Side-chain recognition between an antibody Fv and Phi 11 orf35

The target is Phi 11 orf35 from Staphylococcus aureus, or possibly one domain of it: MPEIIGIVKVDFTDLEDNRHVYMKGHVYPRKGYDPTDERIKALASVENKRNEQMIYIVNDKLTKKNLSK

The starting antibody has these heavy and light variable domains: VH: QVQLQESGPGLVKPSETLSLTCTVSGGSISSIFNYWGWIRQPPGKGLEWIGSINPFGITFYNPSLKSRVTISVDTSKNQFSLKMNSMTAADTAVYYCARIKAIYSSGTTAPSILYFDYWGQGTLVTVSS VL: QSALTQPPSVSGAPGQRVAISCTGSSANIVGSGPRHWYQQLPRTAPKLLIYGNDKRPSGVPDRFSGSQSGTSASLVITGLQPEDEADYFCQSHDGRTLVIVFGTGTKVTVL

Computed backbone of the complex, before any changes:
């Protein structure tokens, strides 16, 4: 099953991920966290409490090479 | 067979803005596993990373240069660009564009490896009064 | 001050072994990161020589090798050849901010 993976656009603290701080340029989500589709949509759009896009959605084209292990 | 080519003026007057463009061929600028960087080297001196950009336009800058540097990307033209304000004689250097390969490890969100695998030929920029 | 320090120069006779250090500070996260190495022949662009501490891209002779222990890293050239006379730079990055740092550079002279 393909996994939805985003790239962090701006630093944010994710209250739904136990206050984890996602830093710009890092991958979303971190290993071991499974966000809902609703959460992903909110972070990828301006339609959220911060009124800003926090992640860019990538297609399911991340290869095992680039995600080693 | 990725190739990078810098273009722009070789002479800039003091206090003016340097504007350079890097054209990428033989590969797409859109891959999230590639960042695109600008590096400079004053004559006879070492390499200084200026900044990087990913295909989404997320930028990273050398803290010592950040206040006067802007890097941008145009994925439709397969190009990325550098603007550096307030040029001085100390900014005279060969300017390189380069591809940066990003490798992610299990258990981290950050790239564990970032290295420059393809470089442009470089362009000399002289700041002359 | 660079976060990655290299000796300004090293030299050796043809056939000898030379080593180039690249030393980081334990106070700076860049200093603990994996090292990458570049060879710059006179009047040319740098070329990737080693990545990930010890990996050679295709076309790099096996007489070039790299290693890292803690904040110290080394590039070793065995069987030194006249064409190895060049500048060598190490490089790493800050894993949180993704800031990239080059080492101070080392000139290798073949006697």
């Amino acid at each position: 099953m393909p996994e939805i993976i985003g790239i962090v656009k701006v630093d944010f603290t994710d209250l739904e991920d136990n206050r984890h701080v996602y830093m710009k340029g890092h991958v979303y989500p971190r290993k071991g966290y499974d966000p809902t589709d609703e959460r992903i949509k909110a972070l990828a759009s301006v339609e959220n409490k911060r009124n800003e896009q926090m992640i860019y959605i990538v297609n399911d084209k991340l290869t095992k090479k680039n995600l080693s292990k | 067979q990725v190739q990078l080519q810098e273009s722009g003026p070789g002479l800039v007057k003091p206090s003016e803005t340097l504007s350079l463009t890097c054209t990428v061929s033989g590969g797409s600028i859109s891959s999230i596993f590639n960042y695109w960087g600008w590096i400079r080297q004053p004559p006879g001196k070492g390499l200084e990373w200026i900044g990087s950009i990913n295909p989404f336009g997320i930028t990273f800058y050398n803290p010592s240069l950040k206040s006067r540097v802007t890097i941008s990307v145009d994925t439709s033209k397969n190009q990325f660009s550098l603007k550096m304000n307030s040029m001085t004689a100390a900014d005279t250097a060969v300017y390189y564009c380069a591809r940066i390969k990003a490798i992610y490890s299990s258990g981290t969100t950050a790239p564990s490896i970032l290295y420059f695998d393809y470089w442009g030929q470089g362009t000399l920029v002289t700041v002359s009064s | 001050q660079s976060a990655l320090t290299q000796p300004p120069s090293v030299s050796g006779a043809p056939g000898q072994r030379v080593a180039i250090s690249c030393t980081g500070s334990s106070a700076n996260i860049v200093g603990s990161g994996p090292r990458h190495w570049y060879q710059q022949l006179p009047r040319t662009a740098p070329k990737l020589l080693i990545y990930g501490n010890d990996k050679r891209p295709s076309g790099v002779p096996d007489r070039f090798s790299g290693s890292q222990s803690g904040t110290s890293a080394s590039l070793v050239i065995t069987g030194l050849q006249p064409e190895d006379e060049a500048d060598y730079f190490c490089q790493s990055h800050d894993g949180r901010t993704l800031v990239i740092v080059f080492g101070t550079g080392t000139k290798v002279t073949v006697l």

The site joins two parts of the target. Around the strand and loop residues from M23 to R30, the antibody makes both packing contacts and hydrogen bonds, using all three heavy-chain CDR loops and CDR-L3. Target Y56, V58 and L62 offer a largely nonpolar surface to CDR-H1 and CDR-H2.

Numbering is sequential along each chain and follows no antibody scheme. Antibody residues are marked heavy or light. Each design is made from the best one so far, called the baseline, and compared with it. All structures and effects on binding are computed estimates, and none has been tested by experiment.

1. Heavy I58T replaces a CDR-H2 isoleucine that rests against target K9, K24 and Y56. The predicted effect is negative, and the starting design remains the baseline. The edited antibody cannot be placed reliably on the target. Threonine is smaller and more polar, so it probably suits the tyrosine ring and the hydrocarbon stems of the lysines less well.

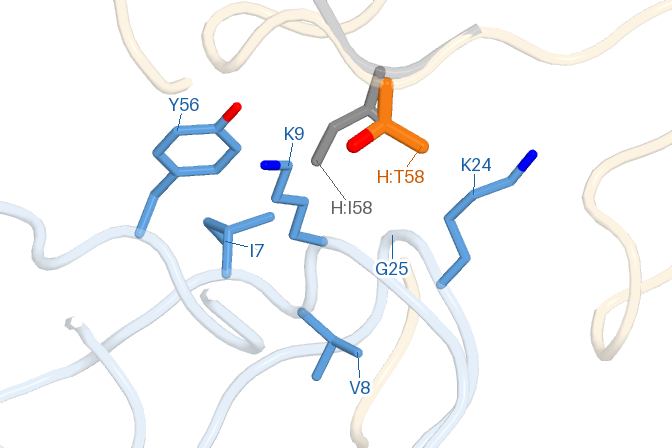
Heavy I58T is overlaid on the baseline pose, with the old side chain gray, the new one orange, and target residues including K9, K24 and Y56 blue. Throughout, dashed lines are the polar contacts of just the one model drawn; the text follows the consensus of the predictions, so the two can differ.

2. Heavy N54, also in CDR-H2, only grazes target I7. The edit N54L is predicted to improve binding, and this design becomes the baseline. The leucine makes equally slight contact with target I7, so the contacts do not explain the gain. A nonpolar side chain may simply be easier to accommodate there than an amide.

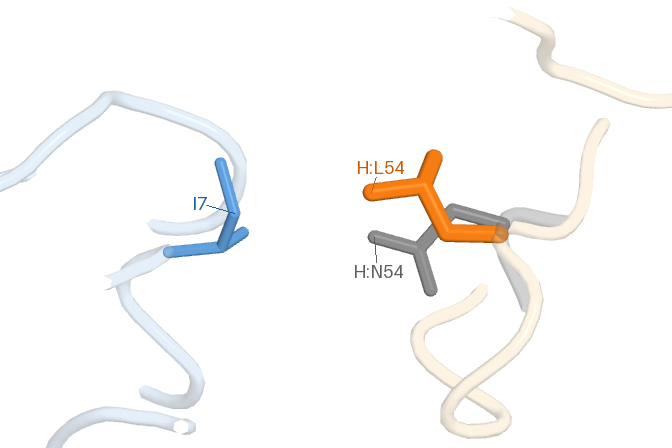
Heavy N54L is shown beside target I7.

3. Heavy F33R puts a positive charge in CDR-H1, where the phenylalanine lies against target L62 and N66. The edit is predicted to destabilize the complex and is dropped. The antibody shifts its position, and the arginine meets target L67. A flexible, charged chain is probably a poor substitute for the ring's broad nonpolar face.

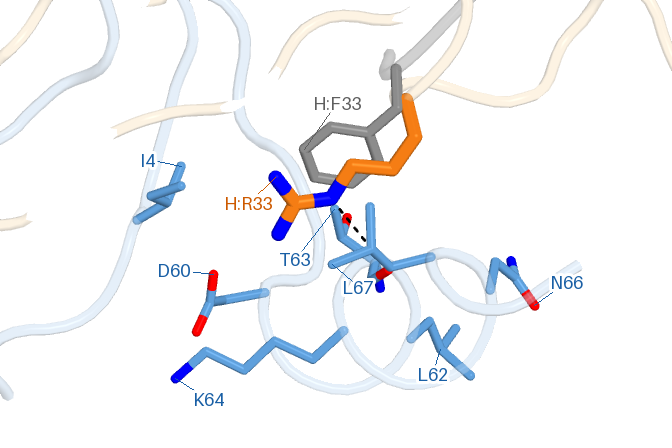
Heavy F33R appears with target residues including L62, N66 and L67.

4. Heavy F33L exchanges the same ring, in contact with target L62 and N66, for an aliphatic side chain. This is predicted to impair binding, so phenylalanine stays. The leucine settles against target K65 and L67 instead. Hydrophobicity alone seems insufficient, which suggests that the size or flatness of the ring matters.

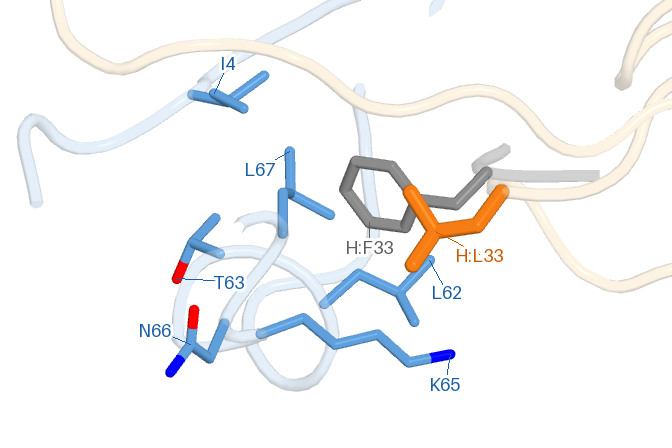
Heavy F33L is drawn near target L62, K65, N66 and L67.

5. Heavy I58V removes one carbon from a side chain that, in the current baseline, touches target K24 and Y56. The predicted effect is negative, and isoleucine is retained. Valine keeps both partners and also reaches target K9, but heavy F33 loses its contact with target L62. The cost may lie in how the rest of the interface adjusts.

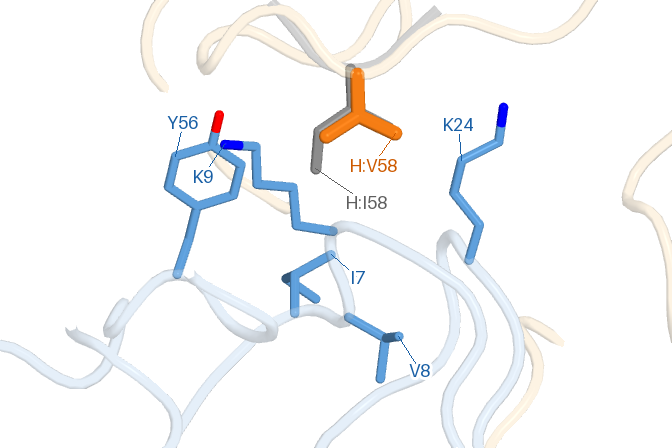
Heavy I58V is shown among target I7, V8, K9, K24 and Y56.

6. Heavy T109L alters a CDR-H3 threonine that contacts target Y22, H26 and R30, hydrogen-bonds to H26, and pairs its backbone with that of target V27. The edit is predicted to impair binding and is not kept. No dependable bound arrangement emerges. Leucine lacks the hydroxyl and adds bulk, and it may crowd a place where the two backbones come close.

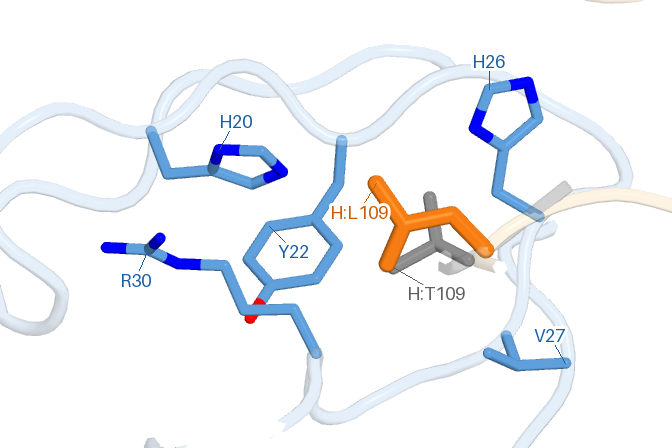
Heavy T109L appears with target H20, Y22, H26, V27 and R30.

7. Heavy L54I moves the branch point of the leucine that brushes target I7. Predicted binding is essentially unchanged, and leucine remains. Isoleucine sits more fully against target I7, and heavy Y104 gains a hydrogen bond to the backbone of target G25. These added contacts bring no clear benefit, and either aliphatic shape appears acceptable.

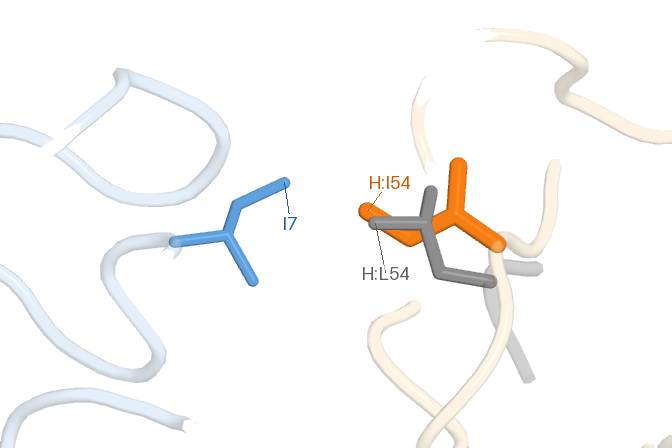
Heavy L54I is drawn next to target I7.

8. Heavy F56I removes a CDR-H2 ring that lies on target Y56 and V58. The predicted effect is neutral, so the baseline stands. Isoleucine keeps target Y56 and trades V58 for I7, while heavy I58 picks up target K9. One set of nonpolar contacts probably compensates for the other.

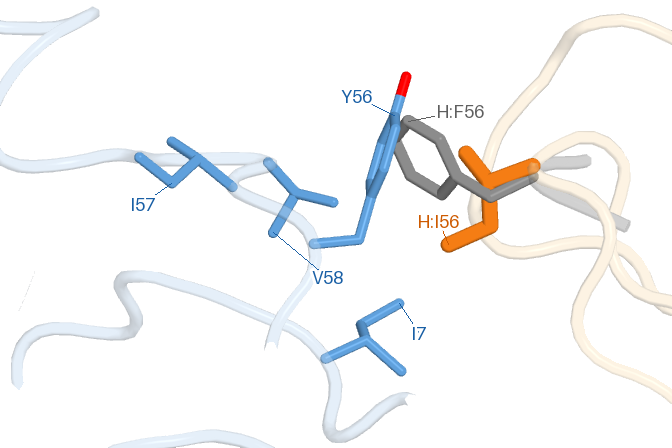
Heavy F56I is shown with target I7, Y56, I57 and V58.

9. Heavy I58W introduces an indole where isoleucine meets target K24 and Y56. It is predicted to destabilize the complex severely and is discarded. The model yields no trustworthy placement, and tryptophan is probably too large for the space. Together with the threonine and valine designs, this suggests a position closely fitted to isoleucine.

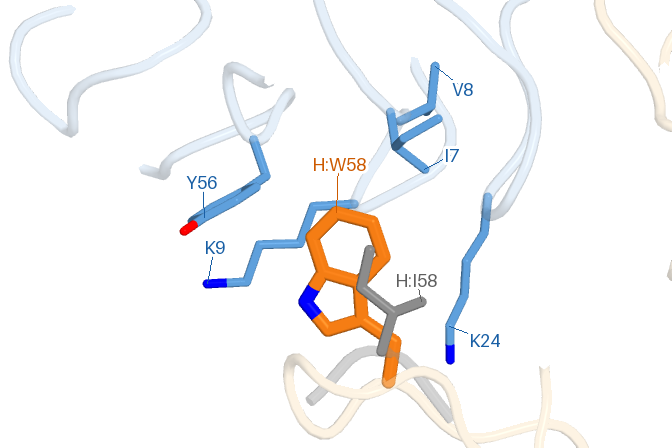
Heavy I58W appears among target I7, V8, K9, K24 and Y56.

10. Light G95T adds a side chain to a CDR-L3 glycine whose backbone hydrogen-bonds to target H26. The edit makes little predicted difference and is not carried forward. Threonine preserves the bond, as is plausible for an interaction that needs only the main chain of this residue.

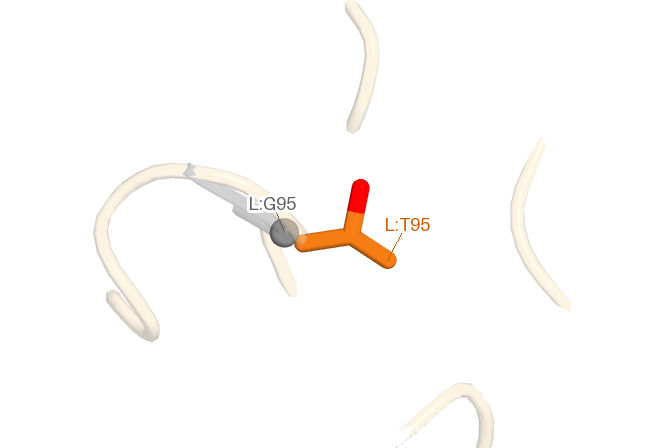
Light G95T is shown with no target residue near enough to draw.

11. Heavy F33N places a small amide where the ring contacts target L62 and N66. The predicted effect is negative, leaving the baseline as it is. Asparagine makes no lasting contact with the target, and is probably too short and too polar to replace the lost packing.

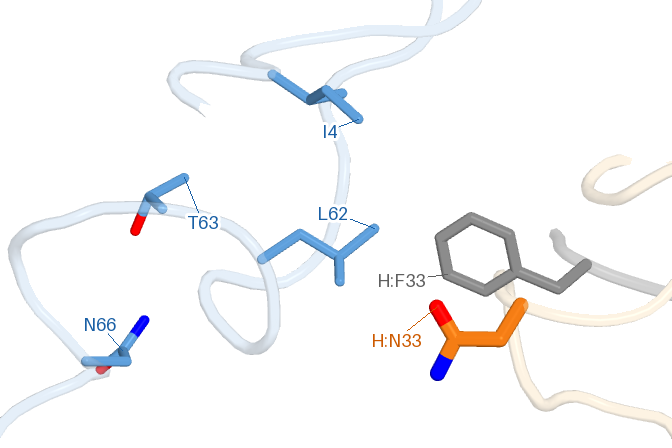
Heavy F33N is drawn with target I4, L62, T63 and N66.

12. Light R96S shortens a CDR-L3 arginine that leans on target M23 and hydrogen-bonds through its backbone to target H26. Binding is predicted to stay about the same, and arginine is retained. Serine keeps the backbone bond but gives up the methionine contact, implying that neither this contact nor the charge contributes much.

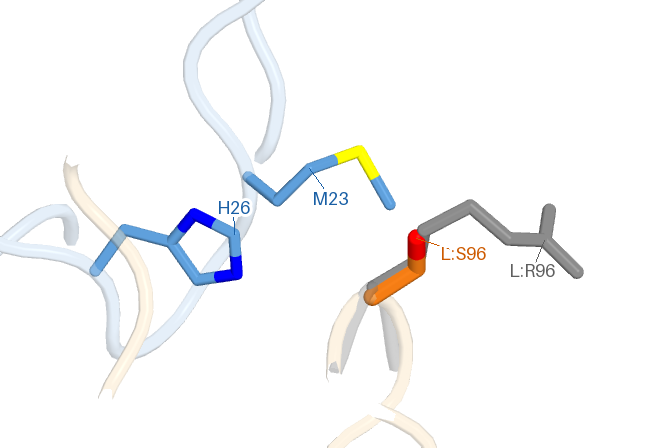
Light R96S appears beside target M23 and H26.

13. Heavy F33E substitutes a carboxylate for the ring lying against target L62 and N66. The edit is predicted to impair binding and is set aside. Glutamate only skims target L62 and forms no salt bridge with the nearby lysines. With both charges, an amide and leucine all disfavored, loss of the ring's packing is the likeliest common cause.

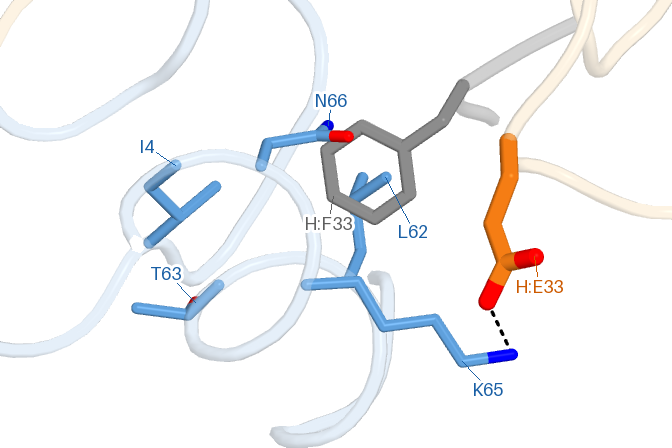
Heavy F33E is shown with target I4, L62, T63, K65 and N66.

14. Heavy T109G deletes the side chain that touches target Y22, H26 and R30 and hydrogen-bonds to H26. The predicted effect is strongly positive, and the design becomes the baseline. Glycine keeps the backbone bond to target V27, and the antibody repositions. Heavy G107 now pairs its backbone with that of target K31, and the backbone of heavy T108 bonds to target H20, although heavy F33 leaves target L62. Glycine's small size and conformational freedom probably let the loop lie more favorably along the target, an explanation that also fits the result with bulky leucine.

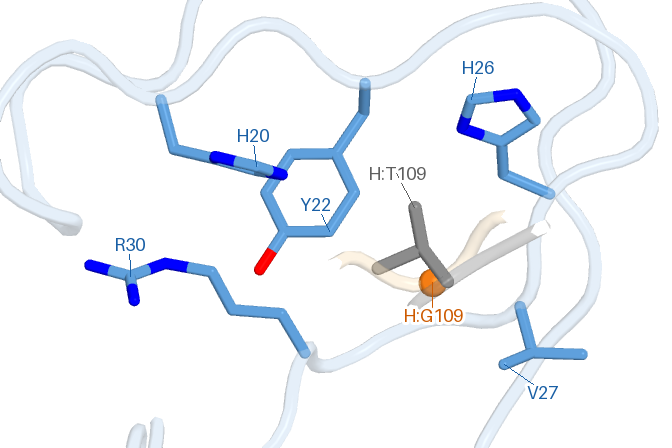
Heavy T109G is drawn among target H20, Y22, H26, V27 and R30.

15. Heavy P55L changes a CDR-H2 proline that has no persistent contact with the target. The edit is predicted to stabilize the complex and joins the baseline. Leucine reaches target L67, heavy I32 gains target I7, and both heavy I32 and heavy F33 meet target S68. The backbone bond between heavy G107 and target K31 is lost. Added nonpolar packing probably outweighs that loss, and release of the proline's backbone constraint may help.

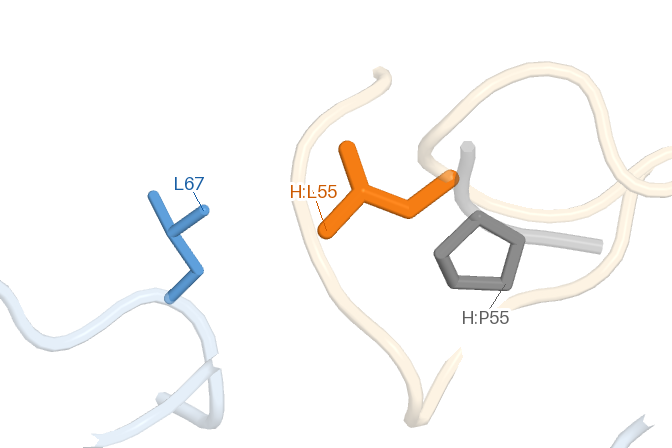
Heavy P55L appears next to target L67.

16. Heavy G107E gives an acidic side chain to a CDR-H3 position in marginal contact with target R30 and K31. This is predicted to improve binding, and the edit is carried forward. Glutamate forms a salt bridge with target K31, and its backbone hydrogen-bonds to target R30. Heavy S106 meets target M1 and pairs backbones with target K31, while heavy P111 contacts target H26. Heavy I32 loses target V58, and the CDR-H1 contacts with target S68 disappear. Charge complementarity with this basic loop is the likely source of the gain.

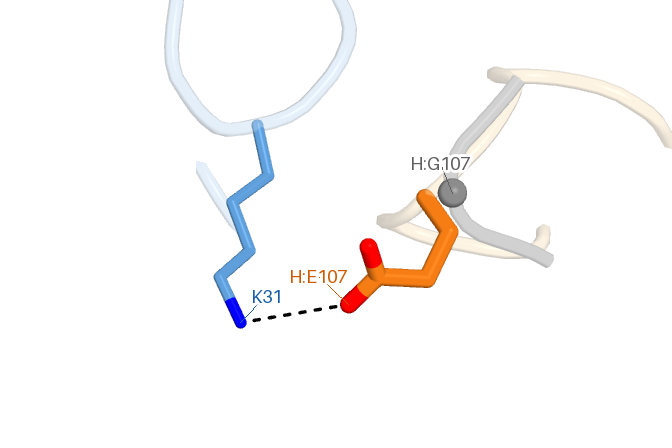
Heavy G107E is shown beside target K31.

17. Heavy S28N exchanges one polar residue for another at a CDR-H1 position with no regular target partner. No appreciable change in binding is predicted, so serine stays. Asparagine likewise finds no partner, and although heavy I32 regains target V58, the position itself seems peripheral.

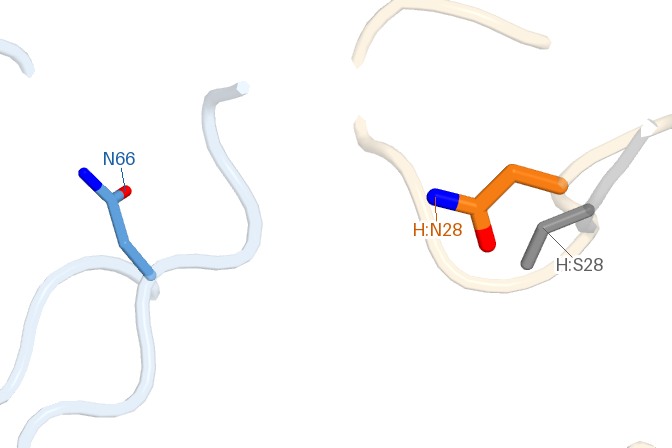
Heavy S28N is drawn with target N66.

18. Heavy S30V replaces a CDR-H1 serine that lightly touches target K61 and L62. The predicted effect is neutral, and the baseline is unchanged. Valine only grazes target L62, probably burying too little surface to profit from its hydrophobicity.

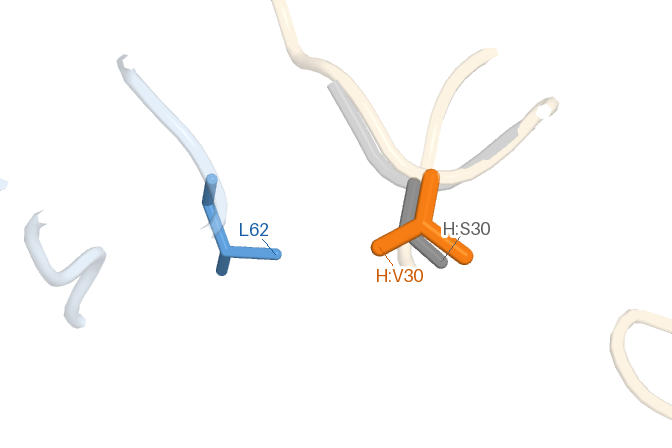
Heavy S30V appears beside target L62.

The best design overall is design 16, which carries heavy N54L, P55L, G107E and T109G and an unchanged light chain. Its interface is modeled with confidence, and it is predicted to bind far better than the starting antibody.

Its sequences are: VH: QVQLQESGPGLVKPSETLSLTCTVSGGSISSIFNYWGWIRQPPGKGLEWIGSILLFGITFYNPSLKSRVTISVDTSKNQFSLKMNSMTAADTAVYYCARIKAIYSSETGAPSILYFDYWGQGTLVTVSS VL: QSALTQPPSVSGAPGQRVAISCTGSSANIVGSGPRHWYQQLPRTAPKLLIYGNDKRPSGVPDRFSGSQSGTSASLVITGLQPEDEADYFCQSHDGRTLVIVFGTGTKVTVL

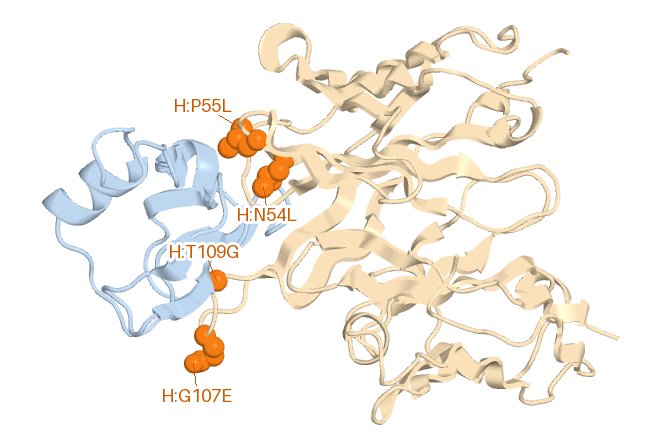
The whole final complex is shown with the target pale blue, the antibody pale orange, and side chains that differ from the start as orange spheres.

On the nonpolar surface formed by target I7, Y56, V58 and L62, the predictions favor a hydrophobic CDR-H2. Heavy position 54 takes leucine or isoleucine, and heavy position 56 takes phenylalanine or isoleucine. Heavy position 55 prefers leucine to proline, and in the final model this leucine rests on target L62. Two residues are more exacting: heavy I58, against target I7, K24 and Y56, and heavy F33, which ends up against target I4, T63, K64 and K65.

Along target H20 to K31, the predictions favor backbone hydrogen bonds from CDR-H3, with glycine at heavy position 109 and glutamate at heavy position 107 facing target K31. Heavy Y35 and T59 add hydrogen bonds to target G25 and K24, respectively, though no design tests their worth. Heavy positions 28 and 30 and light positions 95 and 96 tolerate the edits tried. The predictions argue against adding bulk at heavy position 109, shrinking or enlarging heavy I58, and exchanging the ring of heavy F33 for an aliphatic, polar or charged side chain.